# Fitting a nanobody to a peptidase M15B surface

The surface this nanobody covers combines strands, loops and part of a helix, with charged side chains set among aromatic rings. It belongs to a peptidase M15B domain-containing protein from Pseudomonadota.

Target sequence: MSDYIARITSLHAALGIPTDHTQLKALPPCQEATLLVPLGLDAFGRDQFAEPATADAWRTMQAAALAEGVVLQLASAFRSVDYQVGLIQRKLAQGQTIDAILQVSAAPGHSEHHTGRALDITTPNSEALEESFENTAAFTWLVQHAQQFGFQLSYPRNNPTGIVYEPWHWCYTPTATTTL

Starting nanobody: QVQLVETGGGLVQPGGSLRLSCTASGFDLYDLDQRWVRQAPGKGLEWLSGINVEAGIPTYADSVKGRFTISRDNAKNTLYLQMNSLQPDDTAVYFCAAQGPPDDLPGGSRGGLEYWGQGTQVTVSS

The predicted pose of the binder on its target:
Amino acid sequence: MSDYIARITSLHAALGIPTDHTQLKALPPCQEATLLVPLGLDAFGRDQFAEPATADAWRTMQAAALAEGVVLQLASAFRSVDYQVGLIQRKLAQGQTIDAILQVSAAPGHSEHHTGRALDITTPNSEALEESFENTAAFTWLVQHAQQFGFQLSYPRNNPTGIVYEPWHWCYTPTATTTL
Amino acid sequence: QVQLVETGGGLVQPGGSLRLSCTASGFDLYDLDQRWVRQAPGKGLEWLSGINVEAGIPTYADSVKGRFTISRDNAKNTLYLQMNSLQPDDTAVYFCAAQGPPDDLPGGSRGGLEYWGQGTQVTVSS
């Protein structure tokens, strides 16, 4: 794909996403990763993948949490643009409106998961991808420590993107090394 | 109902090739991870290959890497296993299986569901 923006714009049109939709202005395009490494098995026994620096940071953070008795597990990581299209198509077929879908899902090409830097994190005895994750020792630990490993909570309560609160969604966004 | 049906097995000479098919009904391939597993006579199950549906990236066991290729055709809701350079030790019943990822569904409950086909026999013999 030599023109990623053209690709995702065509996909939006096919899904009925208006070009002036407020989410497209609120969420920047996220380049789909082309270099990925395995993260190992997630909490459900499935292989997950991430961009190499993210994978290294995740393993270091996971080990640090475990040393303090906190178990961090993956629920999801890299997601392709094509997968995101299929997800939205299924929700449309179930009768959801595009506006309702985009309250809880990024448009194709606008998900941080496309970059290979976003992780959905869970812990034993917690339901994956639920707000109740905020009540776990894992979430408390992440709030206190994730930043030192380069991870930030992307969608806190009242975030400006319009995506609902997602206490499980942490993105690798290192600062000083990316300033050029 | 959810069903996986394998076809394409048979008898082949050493060094030959076969292409297995696994057609899904009752669910969309986009909803579940897919994998191939085999069981040789008198042995346990051996995982061969799979696709994480979210990433779309195939993975392979070392024993088949370079010889076997997993692929799928979403329009036909079908998973494939292309098997090249077959040897007598590849003789087995071959199964496809599917397992749900934790997607946007509340509670991630599909992640524990696992479905298996009935299997197809591959025999590599002179």

Every verdict on binding comes from a predicted interface, so structures and outcomes alike are computed, not measured. Numbering runs sequentially along each chain and follows no antibody scheme. Substitutions are always in the nanobody, made on the best design so far, called the parent sequence.

## Design 1

How would E54->Y, in CDR2, change engagement with the target? It weakens predicted engagement. Glutamate forms salt bridges with target R46 and R79. Tyrosine keeps the backbone hydrogen bonds to target S80 and packs against nearby residues, but loses both bridges, which probably explains the drop.

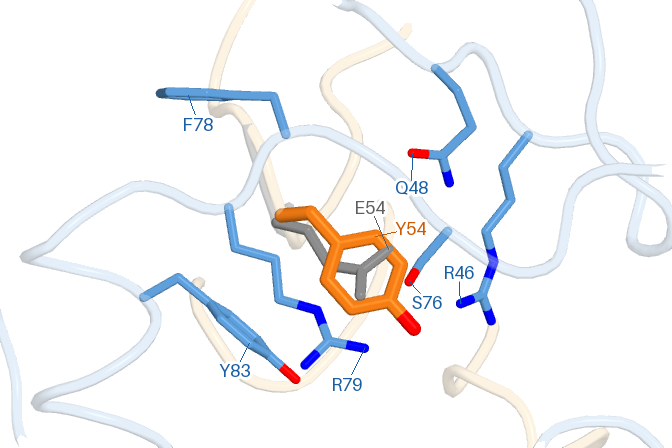
E54->Y, with the old side chain gray, the new one orange, and target residues including R46, R79 and Y83 blue. The close-ups each come from a single predicted structure, whose polar contacts are dashed; the text follows the consensus of the predictions, so the two can differ.

## Design 2

Where does T59->R with D104->W land relative to the parent sequence? About on par in the prediction. In CDR2, arginine adds a salt bridge to target D47; in CDR3, tryptophan reaches target L87. Binder P102 loses contact with target R46, and neither substitution is kept.

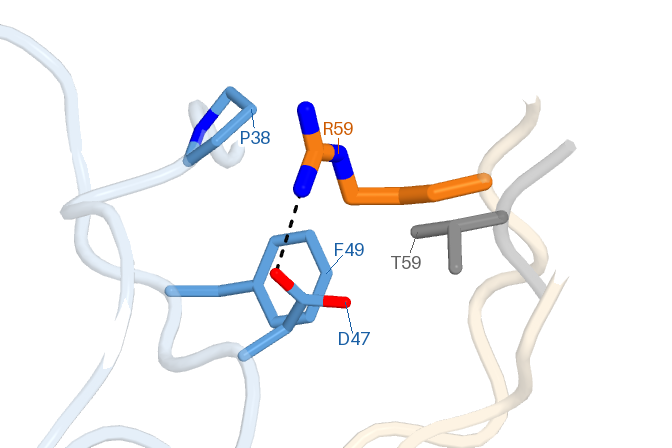
T59->R beside target P38, D47 and F49.

## Design 3

How does the CDR3 variant G107->S bind compared with the parent sequence? It is predicted to bind about as well. A backbone hydrogen bond to target E130 disappears, suggesting that it contributes little. Glycine stays.

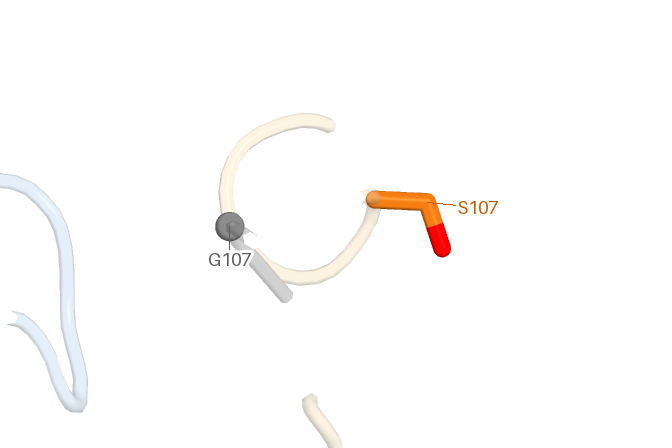
G107->S, with the old binder laid onto the new pose and no target residue near enough to draw.

## Design 4

What would A55->Y and I57->V do to engagement? They weaken it greatly in the model. Both original CDR2 residues rest on target F49, and alanine also meets target F78. The variant has no reliable pose. Tyrosine may be too bulky here, though the valine could share the blame.

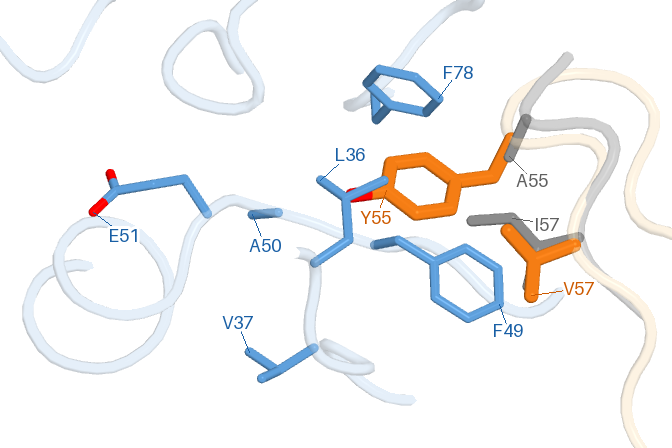
A55->Y and I57->V laid onto the earlier pose, near target L36, F49 and F78.

## Design 5

Where does D33->L, in CDR1, land? Below the parent sequence in predicted binding. Leucine still touches target R46 but cannot form aspartate's salt bridge, and the pose shifts. Contact without the negative charge seems insufficient.

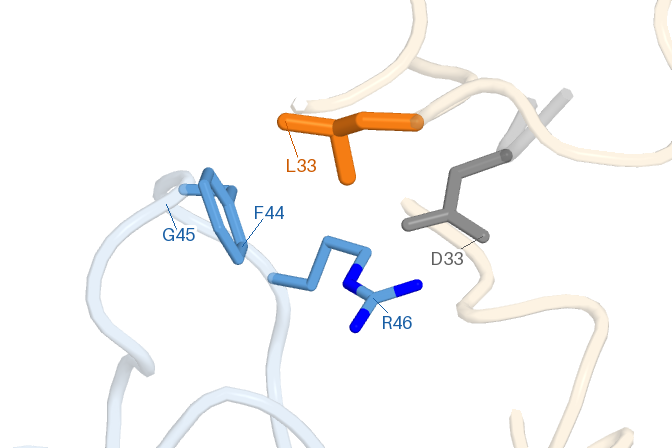
D33->L beside target F44, G45 and R46.

## Design 6

How does a variant with D31->S and T59->N bind? More weakly than the parent sequence, the model predicts. In CDR1, serine loses the salt bridge to target R90. Asparagine trades packing on target D47 and F49 for a hydrogen bond to D47, and the pose moves. Either substitution could be responsible.

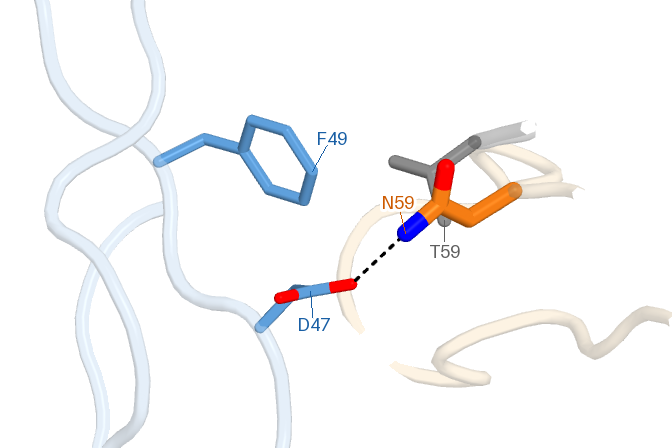
T59->N beside target D47 and F49.

## Design 7

How would Y30->D alter engagement? Predicted engagement is essentially unchanged. This CDR1 tyrosine only grazes target Y83, and aspartate finds no lasting partner, so little appears to be lost or gained. The starting nanobody remains the parent sequence.

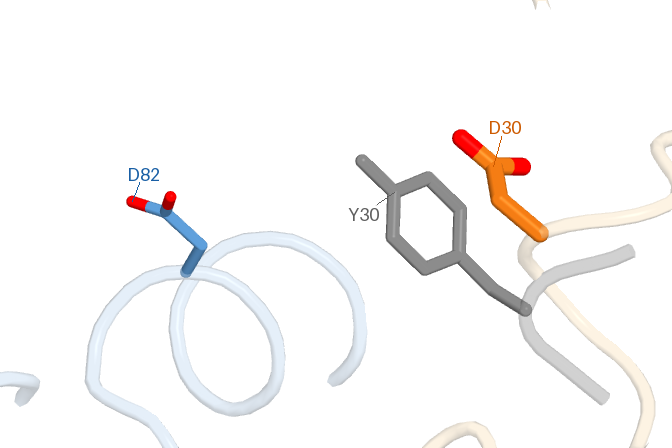
Y30->D near target D82.

## Design 8

Where does D33->P stand against the parent sequence? Far below it in the prediction, with no dependable pose. Like leucine, proline removes the charge that pairs with target R46. Its ring also restricts the backbone, which may explain the larger loss.

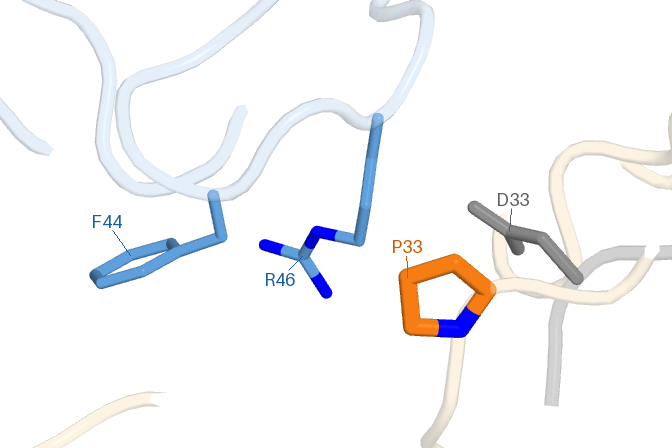
D33->P with target F44 and R46.

## Design 9

How does P101->I, in CDR3, compare in binding? It is predicted to bind more tightly and becomes the parent sequence. Proline only brushes target R46, whereas isoleucine packs against both R46 and Y83. Binder L105 also gains contact with target V104. The branched hydrophobic side chain plausibly fills space that proline leaves open.

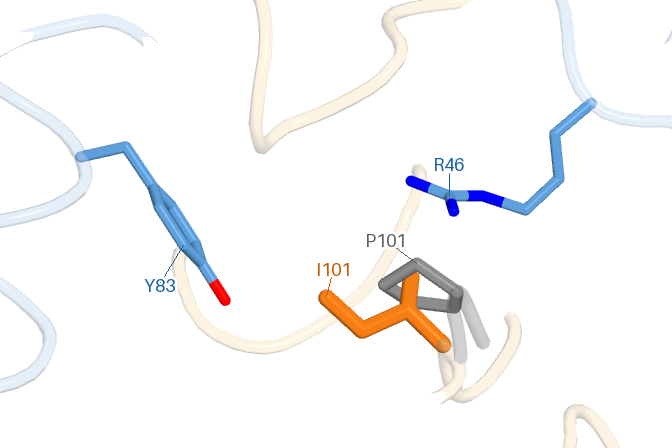
P101->I beside target R46 and Y83.

## Design 10

How would D31->F with D104->L affect engagement? Modelled engagement stays about the same, and neither is kept. Phenylalanine lies against target L87 and R90 without the salt bridge, but binder D28 now bridges to R90, perhaps compensating. Position 104 remains marginal, while binder I101 loses target Y83.

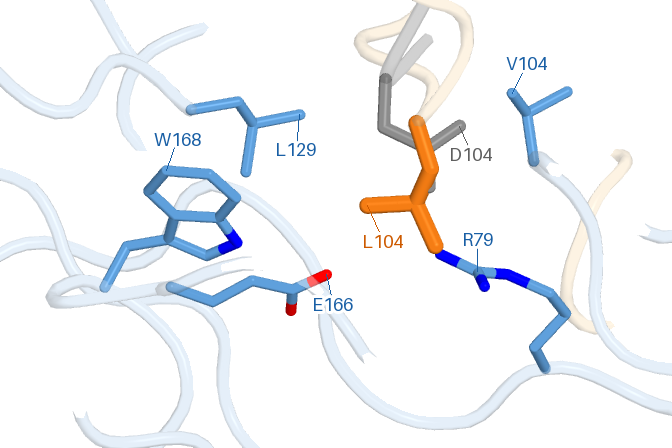
D104->L near target R79, E166 and W168.

## Design 11

Where does D28->H with D104->L land? Roughly level with the parent sequence in predicted binding, so neither carries forward. Position 28, in CDR1, has no stable contact before or after. Leucine settles against target L129 without evident benefit.

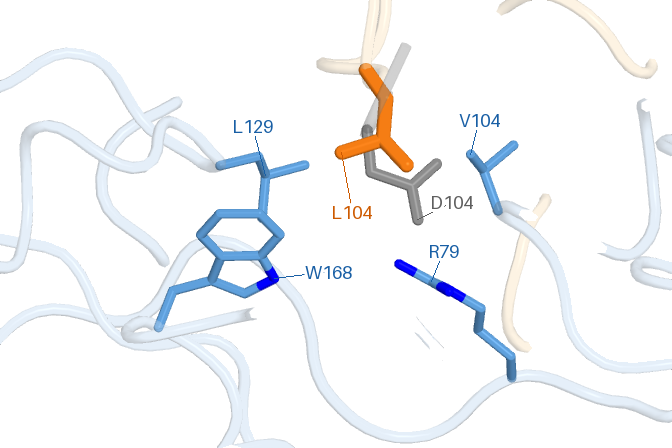
D104->L near target R79, V104, L129 and W168.

## Design 12

How does N52->H bind relative to the parent sequence? Far more weakly, by prediction. This CDR2 asparagine hydrogen-bonds to target R46 and the backbone of target D47. Histidine yields no trustworthy pose; its larger ring probably cannot reproduce that geometry.

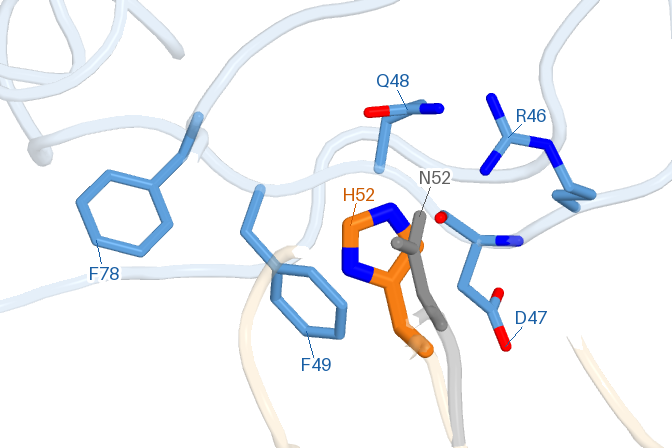
N52->H among target R46, D47, F49 and F78.

## Design 13

What would P102->G and D104->F do to engagement? They weaken it in the model. Glycine gives up proline's packing on target F44, and phenylalanine finds no steady partner. The pose shifts, and binder I101 and L105 lose contacts too. A more flexible CDR3 is one possible cause, but the two effects cannot be separated.

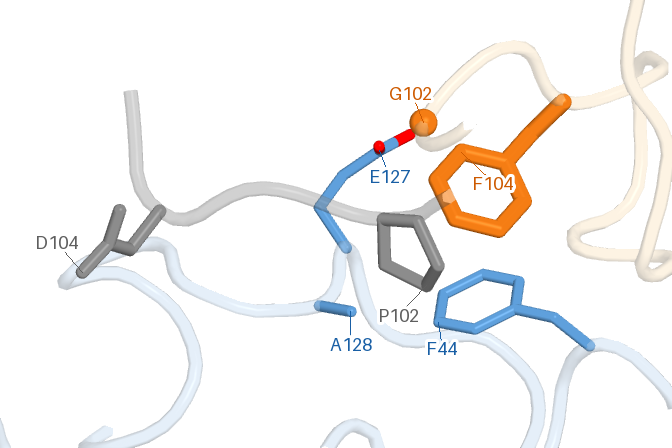
P102->G and D104->F near target F44, E127 and A128, with the old binder laid onto the new pose.

## Design 14

Where does Y30->R with G107->P land? Above the parent sequence in predicted binding, so both carry forward. Glycine has no steady contact by this stage, while proline packs against target E130. Binder D103 and R110 gain contact with target L129, and binder D104 hydrogen-bonds to target Y83. The new arginine sits near target R90, a pairing of like charges that does not explain a gain. Proline may organize CDR3, but neither substitution is tested alone.

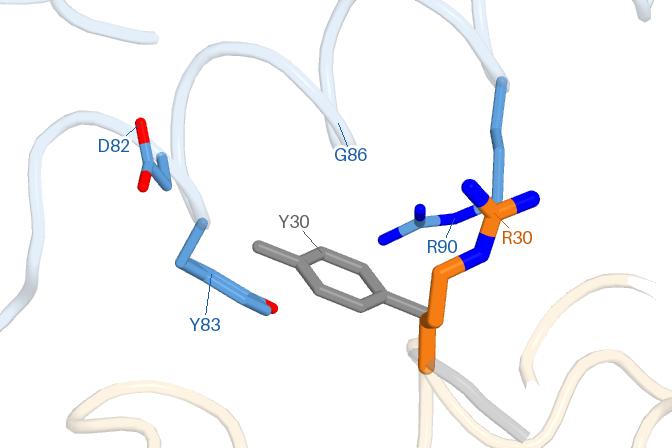
Y30->R near target D82, Y83, G86 and R90.

## Design 15

How does D31->N bind compared with the parent sequence? It is expected to bind more weakly. Asparagine is similar in size but neutral, so the salt bridge to target R90 becomes a hydrogen bond. The charge appears useful here, and a new bridge from binder D104 to R90 does not make up the loss.

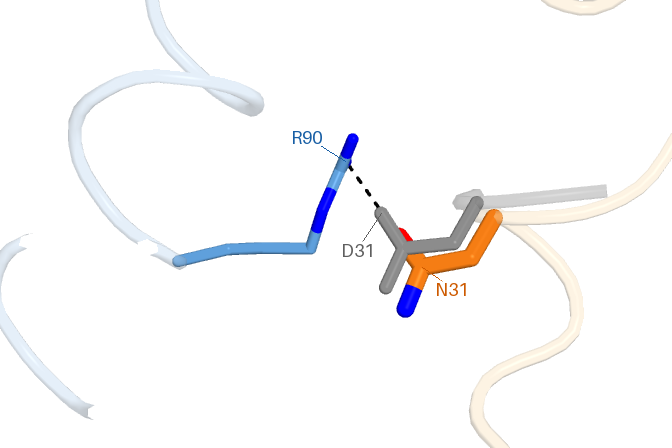
D31->N beside target R90.

## Design 16

How would R110->I, in CDR3, change engagement? It weakens predicted engagement. Arginine lies against target F44 and L129, hydrogen-bonds to the backbone of target A128, and pairs with target E130. Isoleucine keeps none of these, probably because it lacks both the reach and the charge.

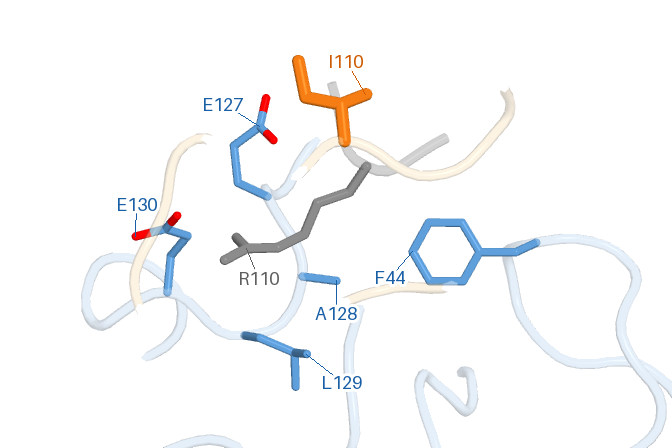
R110->I near target F44, A128, L129 and E130.

## What this target wants

The best design is design 14, carrying Y30->R, P101->I and G107->P. Its predicted binding is far better than the starting nanobody's, and its interface is modelled with confidence.

Final sequence: QVQLVETGGGLVQPGGSLRLSCTASGFDLRDLDQRWVRQAPGKGLEWLSGINVEAGIPTYADSVKGRFTISRDNAKNTLYLQMNSLQPDDTAVYFCAAQGIPDDLPPGSRGGLEYWGQGTQVTVSS

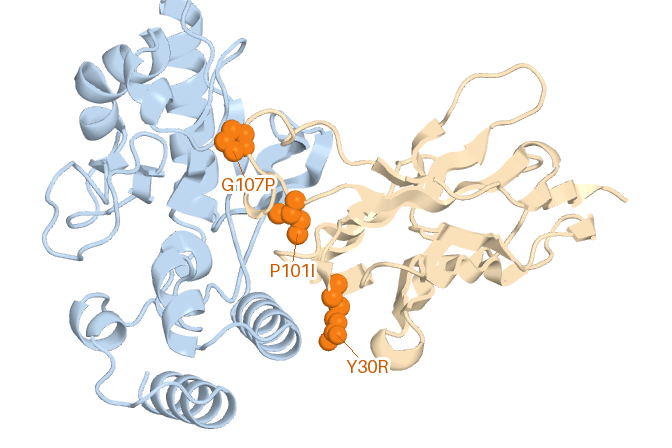
The final complex, with the target pale blue, the binder pale orange, and side chains that differ from the start as orange spheres.

The predictions favor acidic binder residues facing the target's arginines: D33 with R46, E54 with R46 and R79, and D31 with R90. In CDR2, they favor a compact hydrogen-bonding amide at N52, and keeping small A55 and hydrophobic I57 against target F49.

In CDR3, they favor hydrophobic I101 against target R46 and Y83, and long, positive R110 reaching target E130. Binder P102 and P107 add packing, though their individual contributions remain uncertain.

The predictions argue against removing those salt bridges without compensation, placing proline at binder position 33, or introducing rings at 52 and possibly 55. Large hydrophobic residues at binder position 104, tried only alongside other substitutions, bring no predicted gain: an extra contact does not by itself make a better design.